# Editing a minibinder against a tetratricopeptide repeat protein

The target is a tetratricopeptide repeat-containing protein from Saccharopolyspora antimicrobica.

Target sequence: MQLEEVLASQLQTLGPRDPDTLATRHSLIFLRGLTGDADVAITELEELLTERIAVLGPASPVTLTTRHSLAFFRGQTGDVTGAVSELETVLAAQREIRGDRHPDTLATQQDLEYWRDLN

Starting binder sequence: SIEELVEEIAEALRENPFQKAGLDSPPFKRNLKVALKLVLRHSEGMPEDEADEVAEELLDEIEASVRDDQ

The two are predicted to dock like this:
């Protein structure tokens, strides 16, 4: 896929921890999970999440975006409890950083209610 | 090609029983748009502003295609 060549170039020119390199990894994993194997996407997102926490911290917007993707694929593969857990973590961070009424906080709450209502 | 990717995404979402968690989720749609924009910018050579507009149009097309089949 064309993004794989972009990632390879970024790894050589920017390094594995550069924000642009990590963003390309996220998008590549996201597209592969949507069009292919969601279980592989979960594994790769867990690895990416570890890297983003190490580089930017657990509450960075890009770290939280990674958790949103992870929640979706976990729910898609039947791990609704895991999806709920990821979104609870995101919601707590967003409330602390942005407050209860910020659009991003409300969107996370909506997604969390969806997965909770599936039992 | 981008057209093949868009078609592949739309088909994957039509077959996904949880596509409503995706297409009704602003964070999911933002992640999808970011991914489409990255493909347009780096694989198609499109400037940032144009890629943003085209990615939004492609996202709308995917959403319409999936919802019309439902």
């Amino acid at each position: 896929m064309q993004l794989e060549e972009v990632l390879a170039s970024q790894l050589q020119t920017l390094g594995p921890r550069d924000p642009d390199t990590l963003a390309t990894r996220h998008s590549l994993i996201f597209l592969r999970g949507l069009t292919g194997d969601a279980d592989v996407a979960i594994t790769e997102l867990e690895e990416l999440l570890t890297e983003r926490i190490a580089v930017l911290g657990p509450a960075s917007p890009v770290t939280l975006t990674t958790r949103h993707s992870l929640a979706f694929f976990r729910g898609q593969t039947g791990d609704v409890t895991g999806a709920v857990s990821e979104l609870e973590t995101v919601l707590a961070a967003q409330r602390e950083i942005r407050g209860d009424r910020h659009p991003d906080t409300l969107a996370t709450q909506q997604d969390l209610e969806y997965w909770r209502d599936l039992n | 090609s981008i057209e093949e990717l868009v078609e592949e995404i739309a088909e994957a979402l039509r077959e996904n029983p949880f596509q409503k968690a995706g297409l009704d989720s602003p964070p999911f749609k933002r992640n999808l748009k970011v991914a489409l924009k990255l493909v347009l910018r780096h694989s198609e050579g499109m400037p940032e502003d144009e890629a943003d507009e085209v990615a939004e149009e492609l996202l709308d097309e995917i959403e319409a295609s999936v919802r019309d089949d439902q």

Every structure and outcome here is a computed prediction, and nothing rests on measured binding.

## Candidate 1

Problem: Binder A12 grazes target L34 and T35, while binder F18 rests against target Q76, W115 and L118. Is A12I+F18E predicted to gain or lose affinity?

Solution: It loses predicted affinity, so the start remains the running best. I12 meets target T35, but E18 leaves W115 and L118. Charge probably suits that hydrophobic patch poorly.

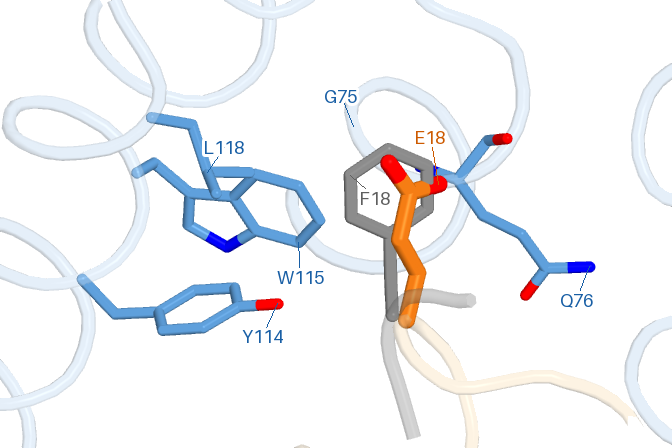
F18E near target Q76, W115 and L118, with the old side chain gray, the new orange and target residues blue. The close-ups each come from a single predicted structure, whose polar contacts are dashed; the text counts only contacts that most of the models share.

## Candidate 2

Problem: Binder N16 hydrogen-bonds to target Q76, A21 touches target Y114 and W115, P27 target H68 and A107, and F28 target F30, L34 and F72. Will the modelled binding be less tight after N16F+A21V+P27E+F28I?

Solution: Yes, less tight in the model. The binder shifts and its F18 loses its packing. E27 hydrogen-bonds to target H68 and S69 but approaches the like-charged D111, a possible penalty.

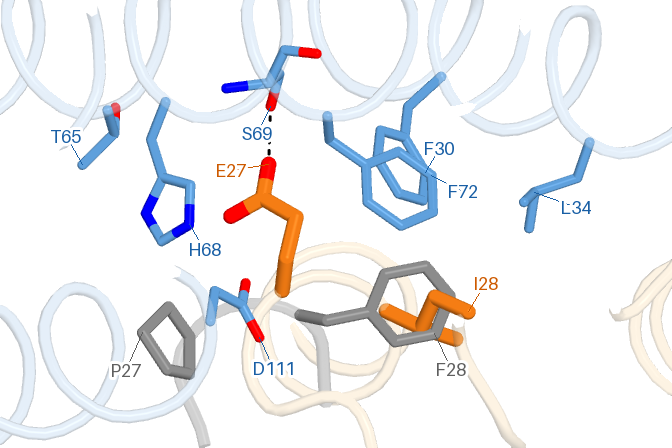
P27E and F28I near target F30, H68, S69, F72 and D111.

## Candidate 3

Problem: Binder F18 contacts target Q76, W115 and L118; binder N31 touches target F30 and hydrogen-bonds to S69. Does F18M+N31I improve predicted binding?

Solution: No, it is a large regression. M18 keeps only target W115, and I31 cannot hydrogen-bond to S69. Either loss may contribute.

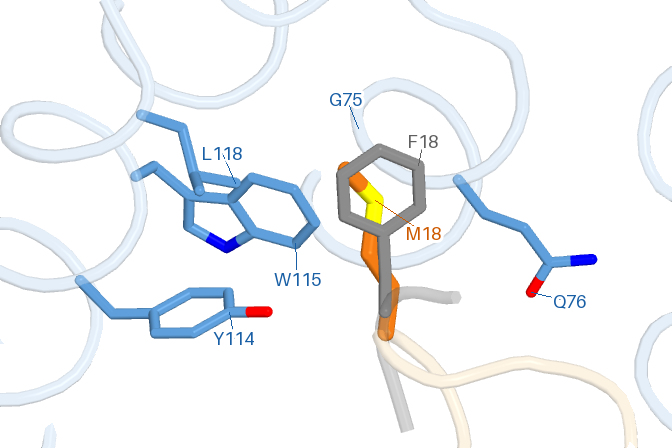
F18M near target Q76, W115 and L118.

## Candidate 4

Problem: Binder P27 lies against target H68 and A107, and binder N31 against target F30 and S69. Does P27W+N31E gain or lose predicted affinity?

Solution: It gains, becoming the running best. W27 spreads over target F30, H68, S69 and F72, and both new side chains hydrogen-bond to target T65. Tryptophan's broad rings and donor nitrogen plausibly suit this partly aromatic, partly polar surface, though neither edit is tested alone.

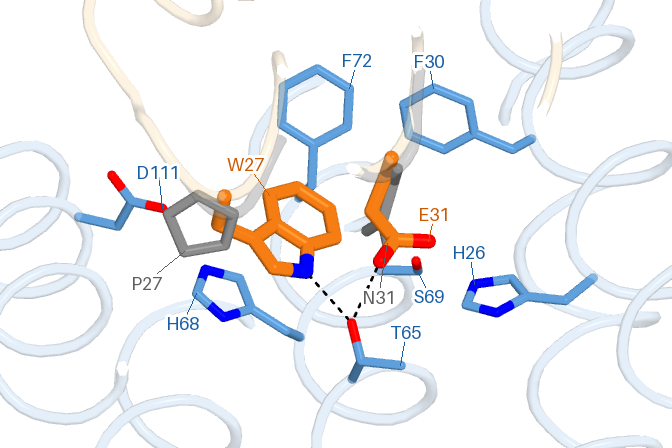
P27W and N31E near target F30, T65, H68, S69 and F72.

## Candidate 5

Problem: Binder Q19 hydrogen-bonds to target L34's backbone and Q76, and binder S43 to target Q2. Binder V34 and L38 only brush the target around S27. Is the target expected to be bound less tightly after Q19L+V34A+L38H+S43V?

Solution: No, more tightly, and all four edits join the running best. L19 adds target F72 to its packing, H38 settles on target A23, T24 and S27 with a hydrogen bond to T24, and V43 covers target M1, Q2 and L3. A34 stays marginal. Fuller packing may outweigh the lost hydrogen bonds.

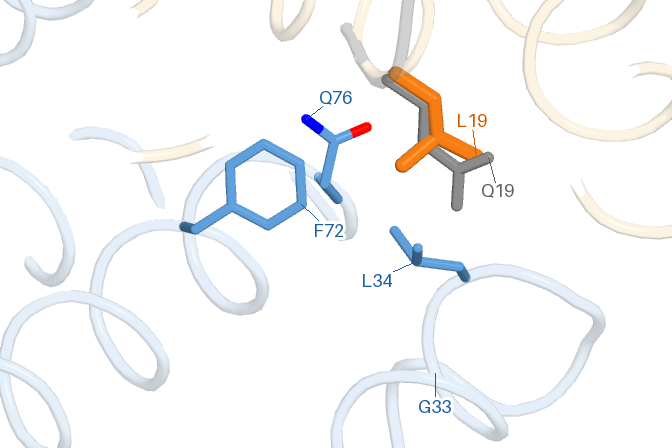
Q19L near target L34, F72 and Q76.

## Candidate 6

Problem: Binder W27 and E31 hydrogen-bond to target T65, H38 bonds to target T24, and A12 skims target L34 and T35. Is A12Q+W27L+E31L+H38F a predicted improvement?

Solution: No, a large regression. L27 leaves target S69 and F72 for A107 and T108. L31 and F38 still pack, but none of these three side chains can hydrogen-bond, which probably matters beside the target's threonines.

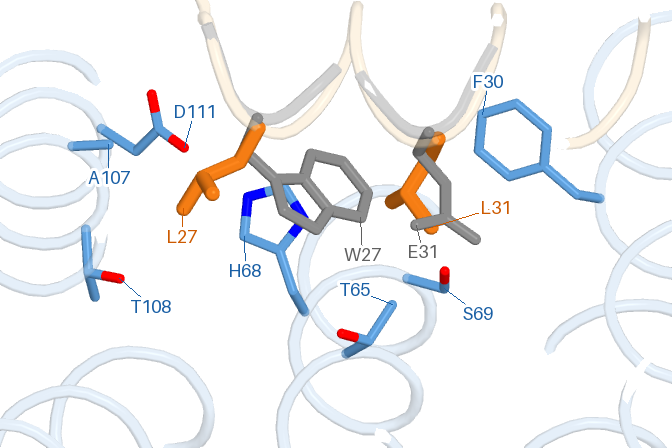
W27L and E31L near target T65, H68, S69 and A107.

## Candidate 7

Problem: Binder P26 grazes target A107 and Q110, W27 covers target H68, S69 and F72, A35 meets target S27 and L31, and H38 bonds to target T24. Does P26V+W27S+A35M+H38Y gain or lose computed affinity?

Solution: It loses heavily. M35 and Y38 add contacts, but binder S27 offers only a hydrogen bond to target D111. Losing tryptophan's packing is a likely cause, and the bulkier M35 and Y38 may also fit poorly.

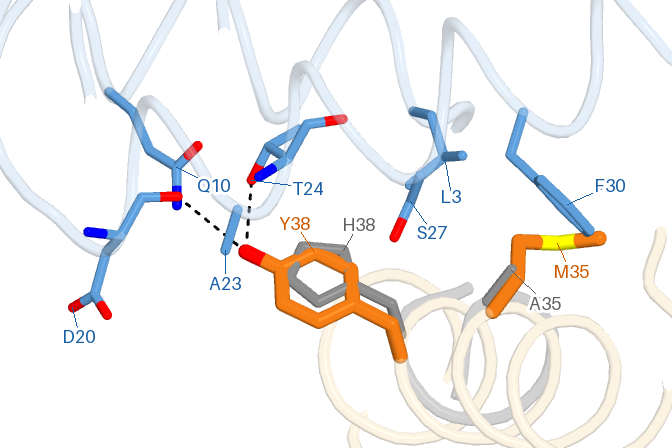
H38Y and A35M near target D20, T24, S27 and F30.

## Candidate 8

Problem: Binder A10 and E56 have no lasting target contact. Will predicted binding loosen after A10K+E56Q?

Solution: No, it is about equally tight, and the running best stands. Neither replacement reaches the target, which probably explains the tolerance.

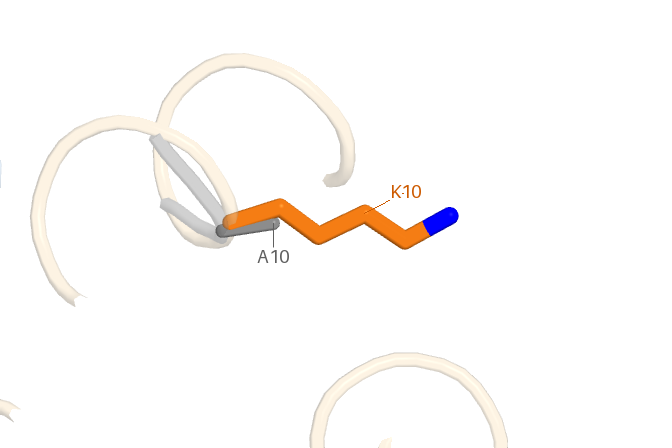
A10K, with no target residue close enough to draw.

## Candidate 9

Problem: Binder G22, like E56, does not engage the target. Does G22M+E56Q improve predicted binding?

Solution: No, it is neither clearly better nor worse. M22 reaches target F72 and Y114, while binder F18 rearranges and leaves target L118. Added contact need not bring a gain.

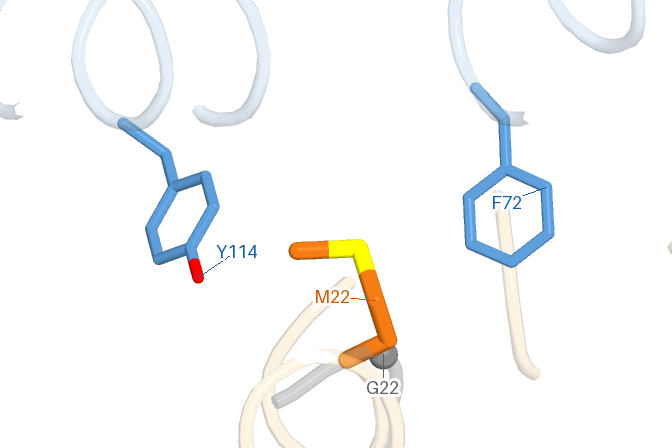
G22M near target F72 and Y114.

## Candidate 10

Problem: Binder I9 brushes target L31 and T35, L19 lies on target L34, F72 and Q76, R30 forms a salt bridge with target D104, and L32 touches target F30. Does I9R+L19A+R30Q+L32I gain or lose predicted affinity?

Solution: It loses a great deal. I32 keeps its contact, but the salt bridge disappears and A19 scarcely reaches target L34 and F72. Alanine is probably too short there.

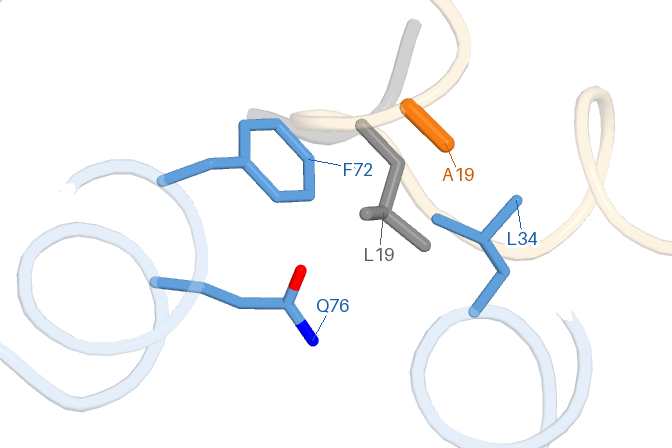
L19A near target L34, F72 and Q76.

## Candidate 11

Problem: Binder E8 just grazes target T35, and binder G22 has no steady partner. Does the model bind less tightly after E8A+G22M?

Solution: No, about equally tightly. A8 remains peripheral, and M22 again meets target F72 and Y114 without evident benefit.

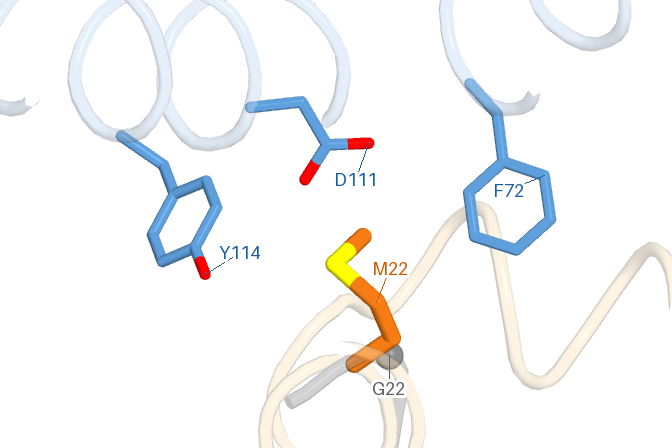
G22M near target F72, D111 and Y114.

## Candidate 12

Problem: Binder G45 and Q70 lie in loops, without sustained target contact. Is G45K+Q70S a predicted improvement?

Solution: No, the prediction is essentially unchanged. Both replacements stay off the interface, and binder V43 loses target M1 at no apparent cost.

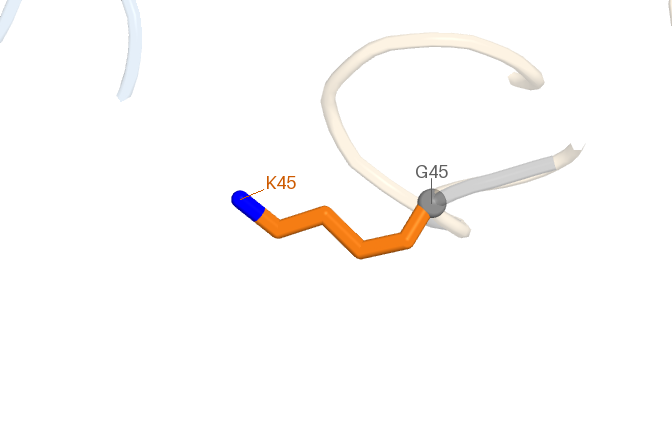
G45K, with no target residue near enough to show.

## Candidate 13

Problem: Binder E8 skims target T35, and binder R30 pairs with target D104. Does E8R+R30E gain or lose predicted affinity?

Solution: Neither, to any clear degree. R8 hydrogen-bonds to target T35 and binder E31 to target H26, while the salt bridge goes. Either the bridge matters little or the new bonds compensate.

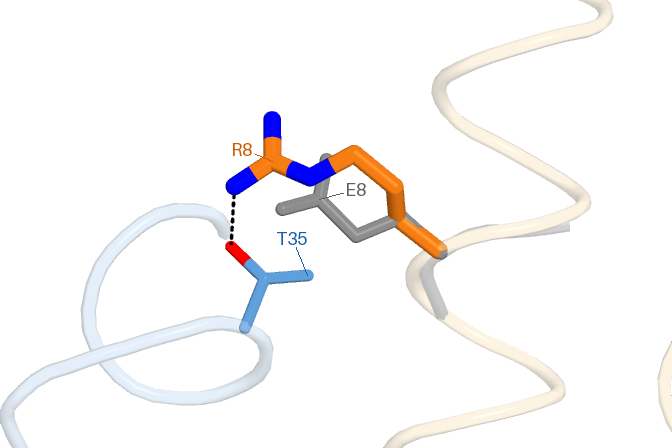
E8R beside target T35.

## Candidate 14

Problem: Binder E8 and I9 brush target T35, P26 brushes target A107 and Q110, and V43 covers target M1, Q2 and L3. Will predicted binding be less tight after E8T+I9T+P26W+V43F?

Solution: Yes, far less tight. W26 packs against target A107 and Q110, but F43 keeps only Q2. The ring may not fit where valine does, and T9 might disturb the binder's own packing.

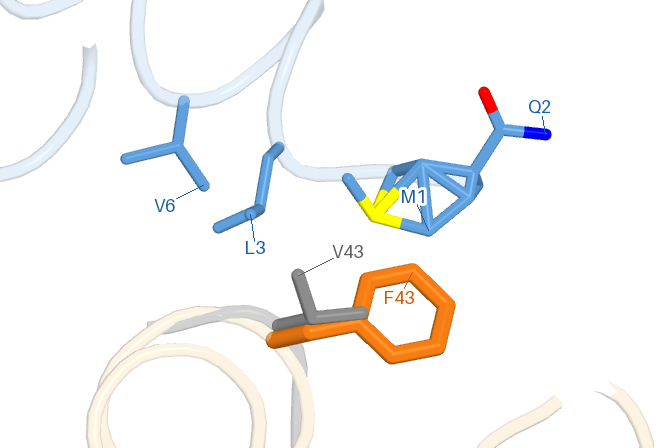
V43F near target M1, Q2, L3 and V6.

## Candidate 15

Problem: Binder E8, N16 and A34 lightly touch target T35, Q76 and S27, respectively. Binder F18 contacts target L118 and bonds to Q76 through its own backbone. Does E8L+N16F+F18L+A34V improve predicted binding?

Solution: No, it is about level. L18 keeps the backbone bond and packs against target Q76 and W115, suggesting that a ring is optional here. The other replacements make little or no contact.

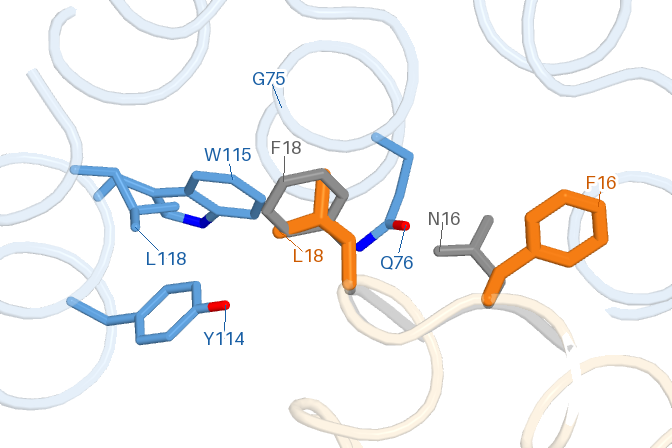
F18L and N16F near target Q76, W115 and L118.

## Candidate 16

Problem: Binder E8 grazes target T35 and A21 touches target Y114; binder S25 and E31 hydrogen-bond to target D111 and T65, respectively. Does E8Q+A21P+S25G+E31R gain or lose computed affinity?

Solution: It loses. Both bonds go, and R31 bonds to target H26 and S27 instead, perhaps a poor exchange. P21 keeps its contact but might strain its helix.

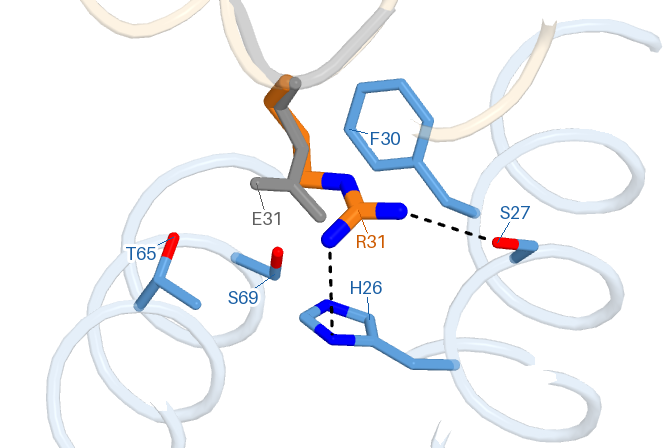
E31R near target H26, S27, F30 and T65.

## Candidate 17

Problem: Binder N16 grazes target Q76, L19 packs against target L34, F72 and Q76, A35 against target S27 and L31, and V43 against target M1, Q2 and L3. Is looser binding predicted after N16E+L19I+A35W+V43K?

Solution: Yes, much looser. I19 keeps only target Q76, and K43 only Q2. Binder L32 leaves target F30, possibly because bulky W35 holds the helix away.

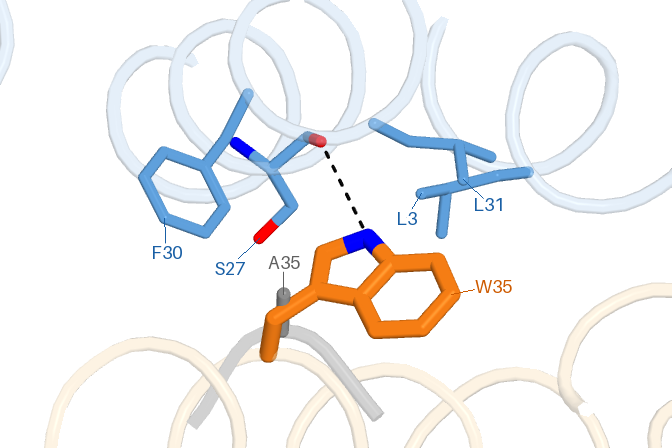
A35W near target S27, F30 and L31.

## Candidate 18

Problem: Binder L19 lies on target L34, F72 and Q76; binder W27 covers target H68, S69 and F72 and hydrogen-bonds to T65. Is L19Q+W27F a predicted improvement?

Solution: No, a regression. Q19 bonds to the backbone of target G33 and L34, but neither replacement packs against F72. F27 lacks tryptophan's donor nitrogen, and binder E31 also loses its bond to target T65. Both packing and polar losses may count.

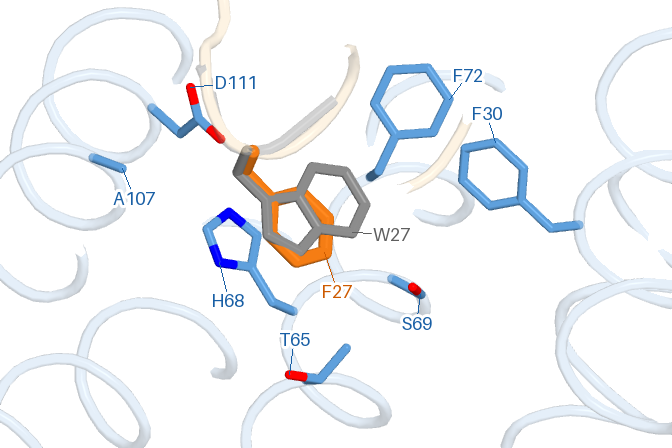
W27F near target T65, H68, S69 and F72.

## What this target wants

The best design overall is candidate 5, which carries Q19L+P27W+N31E+V34A+L38H+S43V. It is predicted to bind better than the start, with a confidently modelled interface.

Final binder sequence: SIEELVEEIAEALRENPFLKAGLDSPWFKRELKAALKHVLRHVEGMPEDEADEVAEELLDEIEASVRDDQ

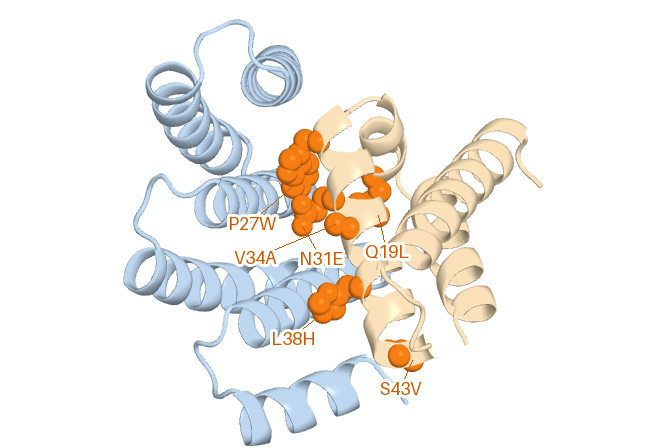
The final complex, with the target pale blue, the binder pale orange and side chains that differ from the start as orange spheres.

The predictions favor hydrophobic cover for target F30, L34 and F72, supplied by binder L19, W27, F28 and L32. They also favor polar partners for the target's threonines: binder W27 and E31 for T65, and binder H38 for T24. Binder S25 bonds to target D111 and D24's backbone to target Q110. Elsewhere, the preferred choices are phenylalanine or leucine at binder position 18, small alanine at 35, and compact valine at 43 against the target's first residues.

The predictions disfavor candidates that replace binder L19, W27, E31 or H38, enlarge A35, put charge at 18, or put a ring or charge at 43. Because edits come in groups, each individual preference is an inference. Added contacts at binder positions 8 and 22, and edits away from the interface, bring no clear predicted gain.